Scientist: The target is a BLUF domain-containing protein from Acinetobacter, possibly just one domain of it.

Target sequence: MMKSVRLLYVSKIKNIDSNLKTNLIEILDEAVDFNYRNDVTGVLYYGHGYFVQCLEGQKDTIDDLFYTKIVKDDRHVNCEILYYAACEDNLFSQWSMKFSPVNQNITDFFMKYHLEEFNPYLLTAETTENFISVLAGEPELDVNSYVA

Starting minibinder: SEEAYRRIQRQVRVLREMDDDVFVRAMNDIEDFLADPANQAEARAAGRKSRADVAAYVDGFFAELKAKYGLTDDQVDVFQDMYDIELFIDKMAQ

The predicted pose of the binder on its target:
Amino acid sequence: MMKSVRLLYVSKIKNIDSNLKTNLIEILDEAVDFNYRNDVTGVLYYGHGYFVQCLEGQKDTIDDLFYTKIVKDDRHVNCEILYYAACEDNLFSQWSMKFSPVNQNITDFFMKYHLEEFNPYLLTAETTENFISVLAGEPELDVNSYVA
Amino acid sequence: SEEAYRRIQRQVRVLREMDDDVFVRAMNDIEDFLADPANQAEARAAGRKSRADVAAYVDGFFAELKAKYGLTDDQVDVFQDMYDIELFIDKMAQ
């Protein structure tokens, strides 16, 4: 029986002065090819100085992707896993990248927990699953009542 | 899915053709538009009438963005997808 996992990580965007477009486009191009070939789904969110990504796929694939590619990528720093668990059903039907630092669902989530600015390092064990639901369903409100 | 893979490959090609400075400036303009409480209030006011009125308000901004930077329709479409403009419209139309 193949085991699927869901992984959420956050990282801080390394200062990218003159190469922002090239770096983002190369990340997108590389990720879409790998994720398609390996049946990895999820979302990569870029903005407010952070990368936030939720990934779903076969355990060996996700572990290899994270520890041999993502952690070693020099386009970000301070990579931290906030969630890692086995999953039976995918929340994401495909992989995509989004640039919305002002995604209203994310903003509303942070305001609900009295976090005055978007800083995903402030997520805790108590809030992380609700945050993943927000990323998956992009619903506006009441993330505590949604099951994605 | 193969459809999502091909769509993103096309998005990569479209974005590569854009000037680097234009890319960054357009990103900043879109982010400023979406975050501005006055724009959100105007969009919500339109949304009380219909979702189509929110879409028209947003289309006006993207028409100005397109003219300001000389963008193609494909480049505007990619930005709209990357910034999840349909979600913004849905939220303002609630």

Colleague: Every structure and outcome we discuss is computed rather than measured.

Scientist: Is the A4S/F23S candidate predicted to enhance binding to the target?

Colleague: No, predicted binding falls. In the binder's second helix, F23 rests against target K21, L24 and F99, whereas serine only grazes target I25. A4S, in the first helix, adds a hydrogen bond to target Q94. The binder's L15 and R16 also lose their backbone hydrogen bonds to target K21. Losing the ring's nonpolar surface seems the likelier cause, though this pair cannot separate the substitutions.

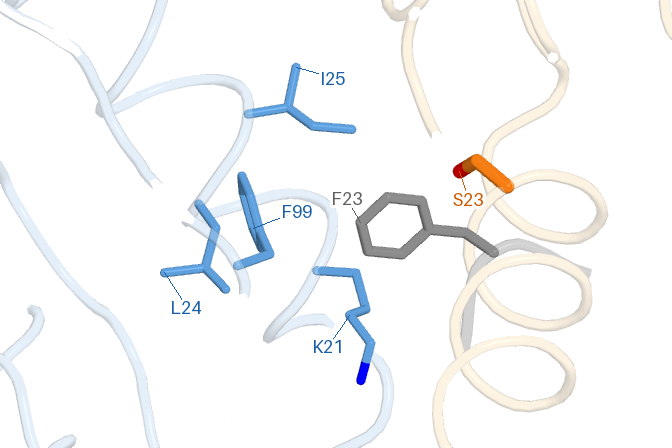
F23S beside target K21, L24, I25 and F99, with the old side chain gray, the new one orange and target residues blue. These views use one predicted model apiece and draw its polar contacts as dashes; the description keeps to bonds found in a majority of the models.

Scientist: Does Y83L/K91R reduce the binder's predicted affinity?

Colleague: Yes, it seems to decrease. In the fifth helix, leucine still meets target F99, as tyrosine does. In the sixth, arginine keeps lysine's contacts with target Q104 and N105 and adds a salt bridge to target D108. Leucine may fit less well than a flat ring, but binder R16 also loses its backbone bond to target K21, and the cause is unresolved.

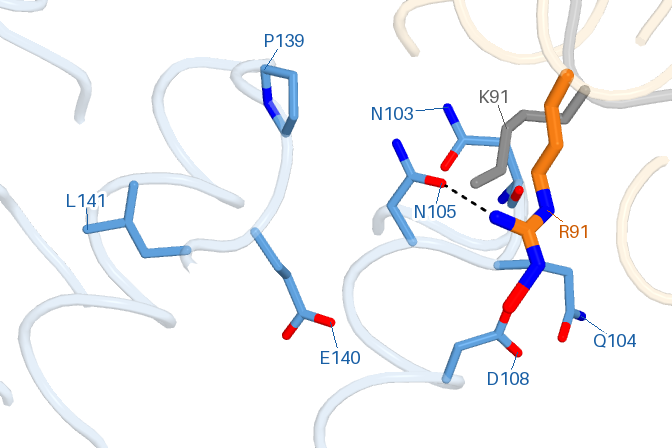
K91R near target Q104, N105 and D108.

Scientist: Suppose I say L87I would impair recognition of the target. True?

Colleague: Not true; predicted recognition stays about steady. Either side chain in the sixth helix only brushes target N103 and N105, so its branching probably matters little. Binder D84 gains a salt bridge to target K98 without evident benefit.

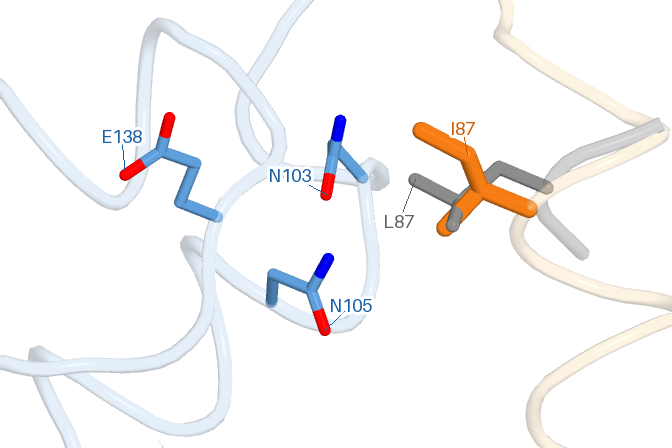
L87I near target N103 and N105.

Scientist: Does R16Y enhance binding in the model?

Colleague: No, predicted binding is essentially unaltered. Tyrosine gives up this first-helix arginine's salt bridges to target E26 and D29, but still lies against target I25 and keeps the backbone bond to target K21. The charge appears dispensable, although the D84 bridge to target K98 forms again and could compensate. The starting design remains the parent.

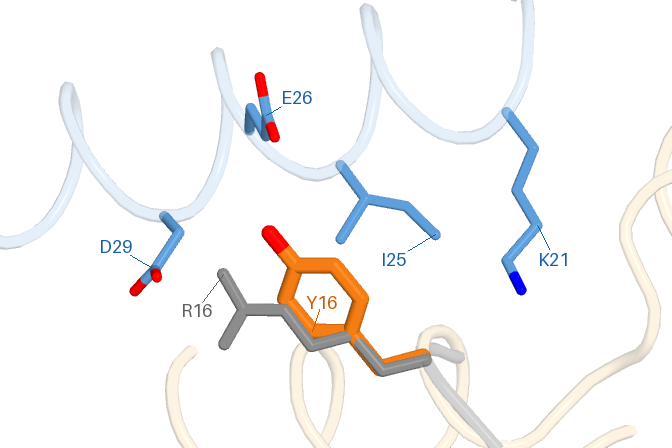
R16Y with target K21, I25, E26 and D29.

Scientist: Does Q9R/A55R lower the computed affinity?

Colleague: No, it seems to increase, and this candidate becomes the parent. Q9, in the first helix, has no lasting target contact, while arginine forms a salt bridge with target D29. Position 55, in the fourth helix, makes no stable contact either way. Binder M82 also picks up target M97. Positive charge suits that acidic stretch of target helix, but neither substitution can take the credit alone.

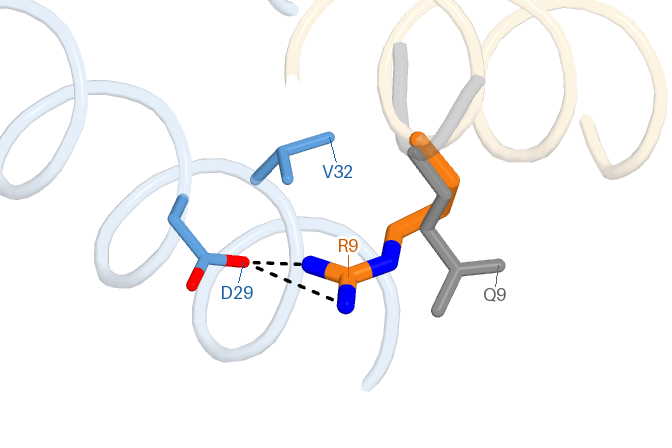
Q9R near target D29 and V32.

Scientist: Would it be true to say Y83W/K91L impairs recognition?

Colleague: True, the prediction is for impaired recognition. Tryptophan keeps tyrosine's contacts with target F99 and V102. Leucine stays against target Q104 but cannot make the salt bridge that K91 has with target D108 in this parent. Binder M82 also loses target M97. The larger ring, the lost charge or both could be responsible.

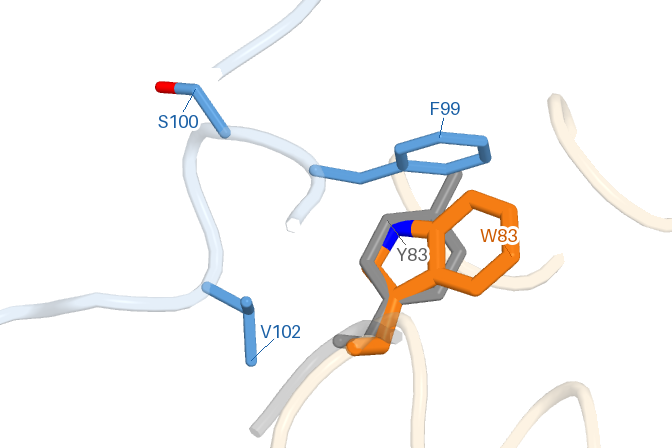
Y83W beside target F99, S100 and V102.

Scientist: Is S1D expected to strengthen binding?

Colleague: No, predicted binding hardly moves. The binder's N-terminal serine only skims target Y36, S93 and Q94, and aspartate skims just Y36. Binder I8 loses contact with target W95 at no apparent cost. A loosely engaged chain end probably tolerates the added charge.

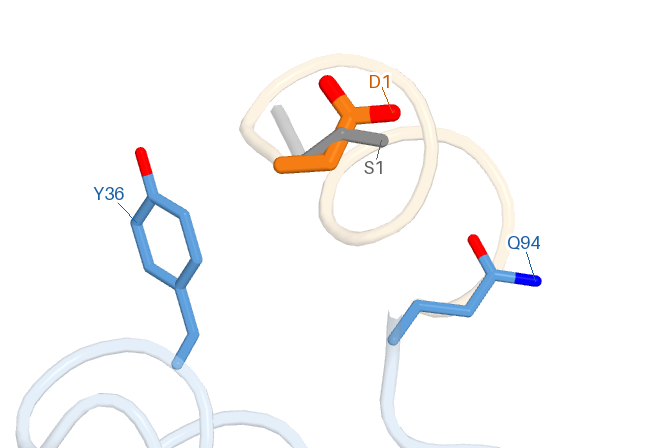
S1D near target Y36 and Q94.

Scientist: Does L87V weaken the predicted affinity?

Colleague: No, it seems steady. The smaller valine remains at the fringe of target N103 and N105. Binder D84 gains a salt bridge to target K98 and a hydrogen bond to target N103, yet the extra polar contacts bring no clear advantage, so the parent stays.

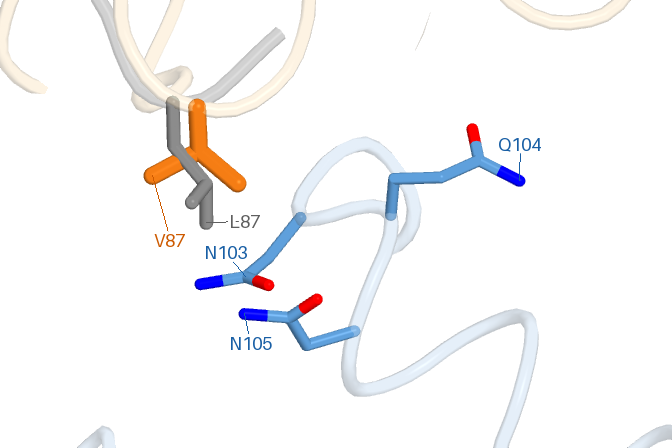
L87V near target N103, Q104 and N105.

Scientist: Consider the claim that I8G would impair recognition. Is it true?

Colleague: Not true; recognition is predicted to improve, making this the new parent. In the first helix, I8 sits against target L28, V32 and W95, while glycine scarcely reaches V32. Binder R7 gains a hydrogen bond to target Q94. Removing hydrophobic contact usually costs something, and glycine tends to destabilize helices, so the contacts don't fully explain this. Perhaps less bulk lets the helix settle better against the target.

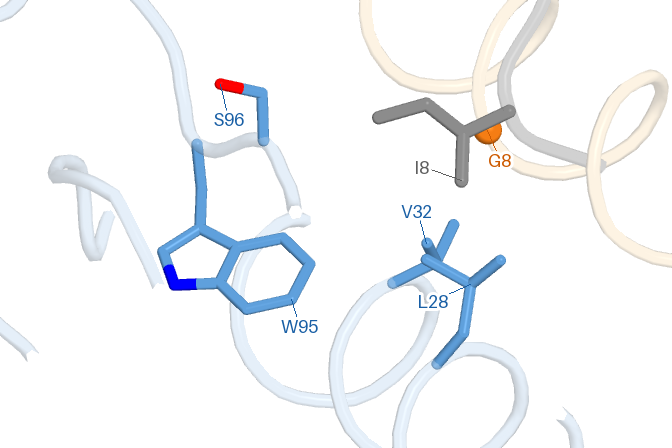
I8G facing target L28, V32, W95 and S96.

Scientist: Does D19S improve binding in the predictions?

Colleague: No, predicted binding is much the same. In the loop between the binder's first two helices, aspartate and serine alike make only glancing contact with target K21. The negative charge is presumably too loosely engaged to matter.

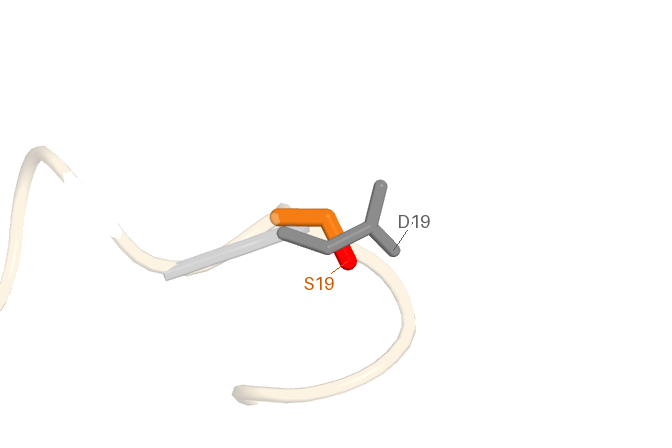
D19S, with no target residue close enough to be drawn.

Scientist: Does Q11M/R44W reduce the modelled affinity?

Colleague: Yes, it seems to decrease. Position 11, in the first helix, just grazes target L28 with either side chain, and position 44, in the third, has no persistent target contact before or after. The contacts don't explain the loss. Replacing polar residues with hydrophobic ones might affect the binder's own fold, but that is conjecture.

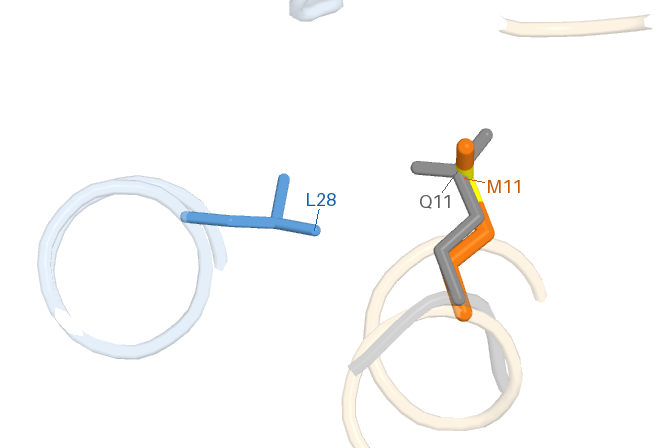
Q11M near target L28.

Scientist: True or not: R9N would impair recognition?

Colleague: Not true; predicted recognition holds about steady. In this parent, R9 forms salt bridges with target D29 and D33, hydrogen-bonds to the D29 backbone and leans on target V32. Asparagine only brushes D29 and V32. Those interactions therefore look dispensable with G8 present, which cautions against crediting the earlier gain to the D29 bridge. The parent keeps R9.

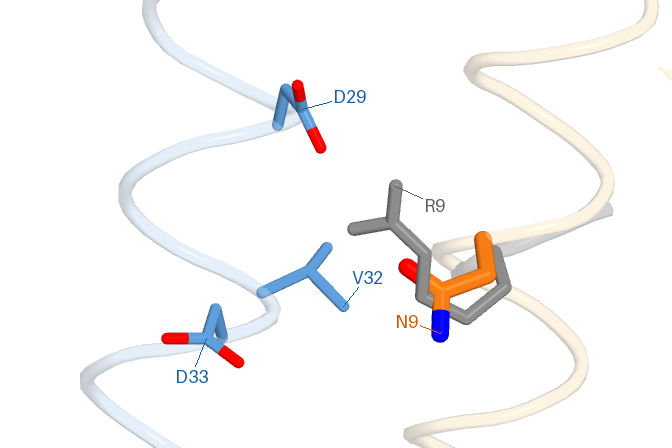
R9N with target D29, V32 and D33.

Scientist: Does A4S by itself enhance predicted binding?

Colleague: No, it is essentially unaltered. Serine retains alanine's contact with target Q94 and adds a hydrogen bond, which may merely replace one to water. This points to F23S as the cause of the first candidate's loss, although the parent has changed since then.

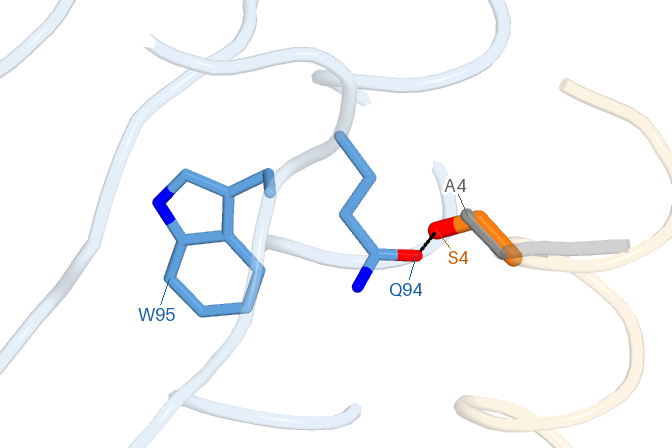
A4S beside target Q94 and W95.

Scientist: Is M27F/M82I predicted to reduce affinity?

Colleague: Yes, it seems to fall. In the second helix, phenylalanine keeps methionine's contacts with target Y46 and F99 and adds target L20. In the fifth, isoleucine trades target M97 for K98, while preserving both the packing and the backbone hydrogen bond with F99. Binder F23 loses target L24. Flexible methionines may fit around F99 better than a rigid ring or a branched chain, though either substitution could be responsible.

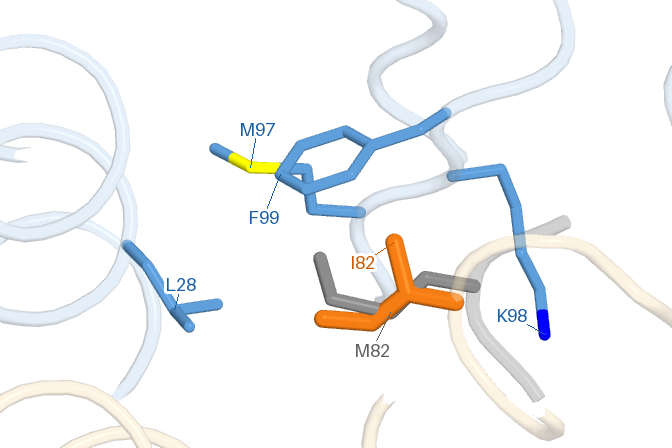
M82I near target L28, M97, K98 and F99.

Scientist: Say I claim that E17R/F23V would impair recognition. True?

Colleague: True, and the predicted loss is large. At the end of the first helix, E17 only grazes target K21, and arginine makes no lasting contact. Valine retains none of F23's packing against target K21, L24 and F99. Hydrophobic character apparently isn't enough without reach, although placing a positive charge near target K21 could also contribute.

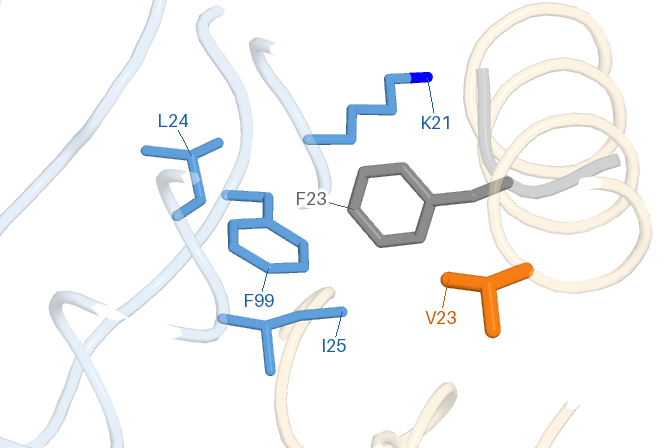
F23V with target K21, L24, I25 and F99.

Scientist: Does F23Q/L87W enhance the computed binding?

Colleague: No, predicted binding drops sharply. Glutamine merely brushes target K21 and I25, abandoning L24 and F99. L87 only skims target V102, whereas tryptophan reaches target N105, V134 and G137. Binder R16 loses its backbone bond to target K21, and binder K91 leaves target Q104. Tryptophan may disturb that edge, but the recurring feature of these losses is removal of the F23 ring.

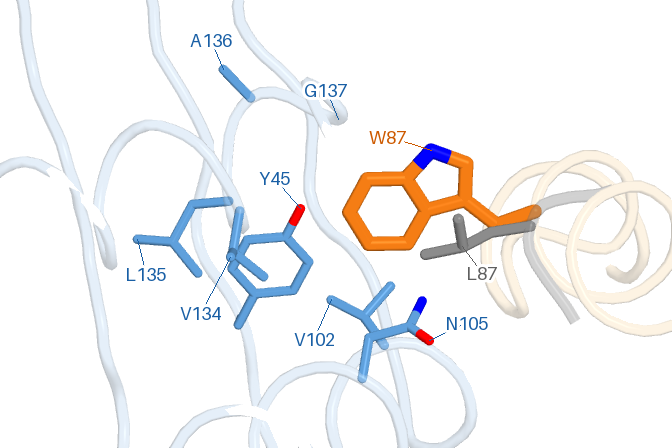
L87W near target V102, N105, V134 and G137.

Scientist: Does K91Y reduce the expected affinity?

Colleague: No, it seems steady. Tyrosine keeps lysine's contact with target Q104, and also rests against target D108 and hydrogen-bonds to it. Positive charge thus seems unnecessary here, hinting that the Y83 substitutions mattered in the earlier pairs, though none is isolated. The parent keeps K91.

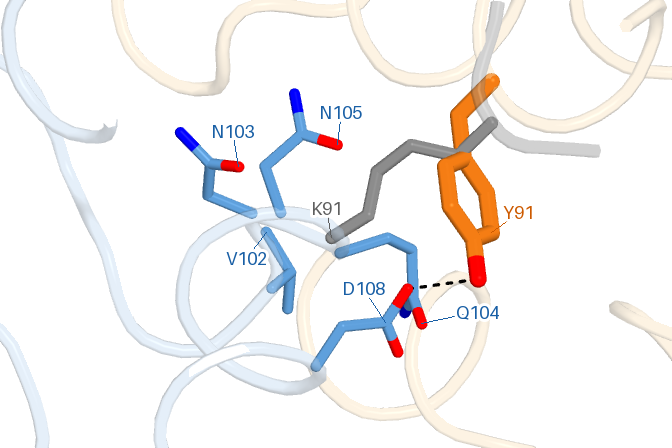
K91Y near target Q104 and D108.

Scientist: Which design comes out best overall?

Colleague: The parent carrying I8G/Q9R/A55R. It is predicted to bind far better than the starting design, with a confidently modelled interface.

Final sequence: SEEAYRRGRRQVRVLREMDDDVFVRAMNDIEDFLADPANQAEARAAGRKSRADVRAYVDGFFAELKAKYGLTDDQVDVFQDMYDIELFIDKMAQ

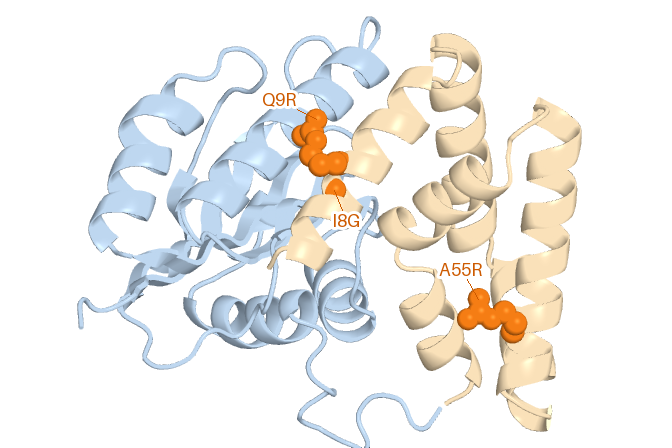
The final complex, with the target pale blue, the binder pale orange and side chains that differ from the start as orange spheres.

Scientist: So what does this target want from a binder?

Colleague: The predictions favor a well-fitted nonpolar cluster around target F99: phenylalanine at binder position 23, also reaching target K21 and L24, methionines at 27 and 82, and tyrosine at 83. The case for F23 is strongest, though all these positions change only in paired substitutions.

Along the target's helix, the modelled interface has binder Y5 against V32, D33 and Y36, and binder V12 against L28 and D29. Binder L15, R16 and M18 hold target K21 through their backbones, while binder D20 and D81 pair with target K21 and K98. Apart from R16, these residues are never varied, so their importance is inferred from contacts alone.

The predictions prefer glycine to isoleucine at binder position 8, and favor the arginine pair at 9 and 55, although asparagine serves about as well at 9. Binder positions 1, 4, 16, 19 and 91 tolerate the single substitutions tried, and 87 accepts isoleucine or valine. What the predictions discourage is a small or polar side chain at 23, reshaping the cluster around target F99, the hydrophobic pair at 11 and 44, and counting on an extra peripheral hydrogen bond or salt bridge to improve the design.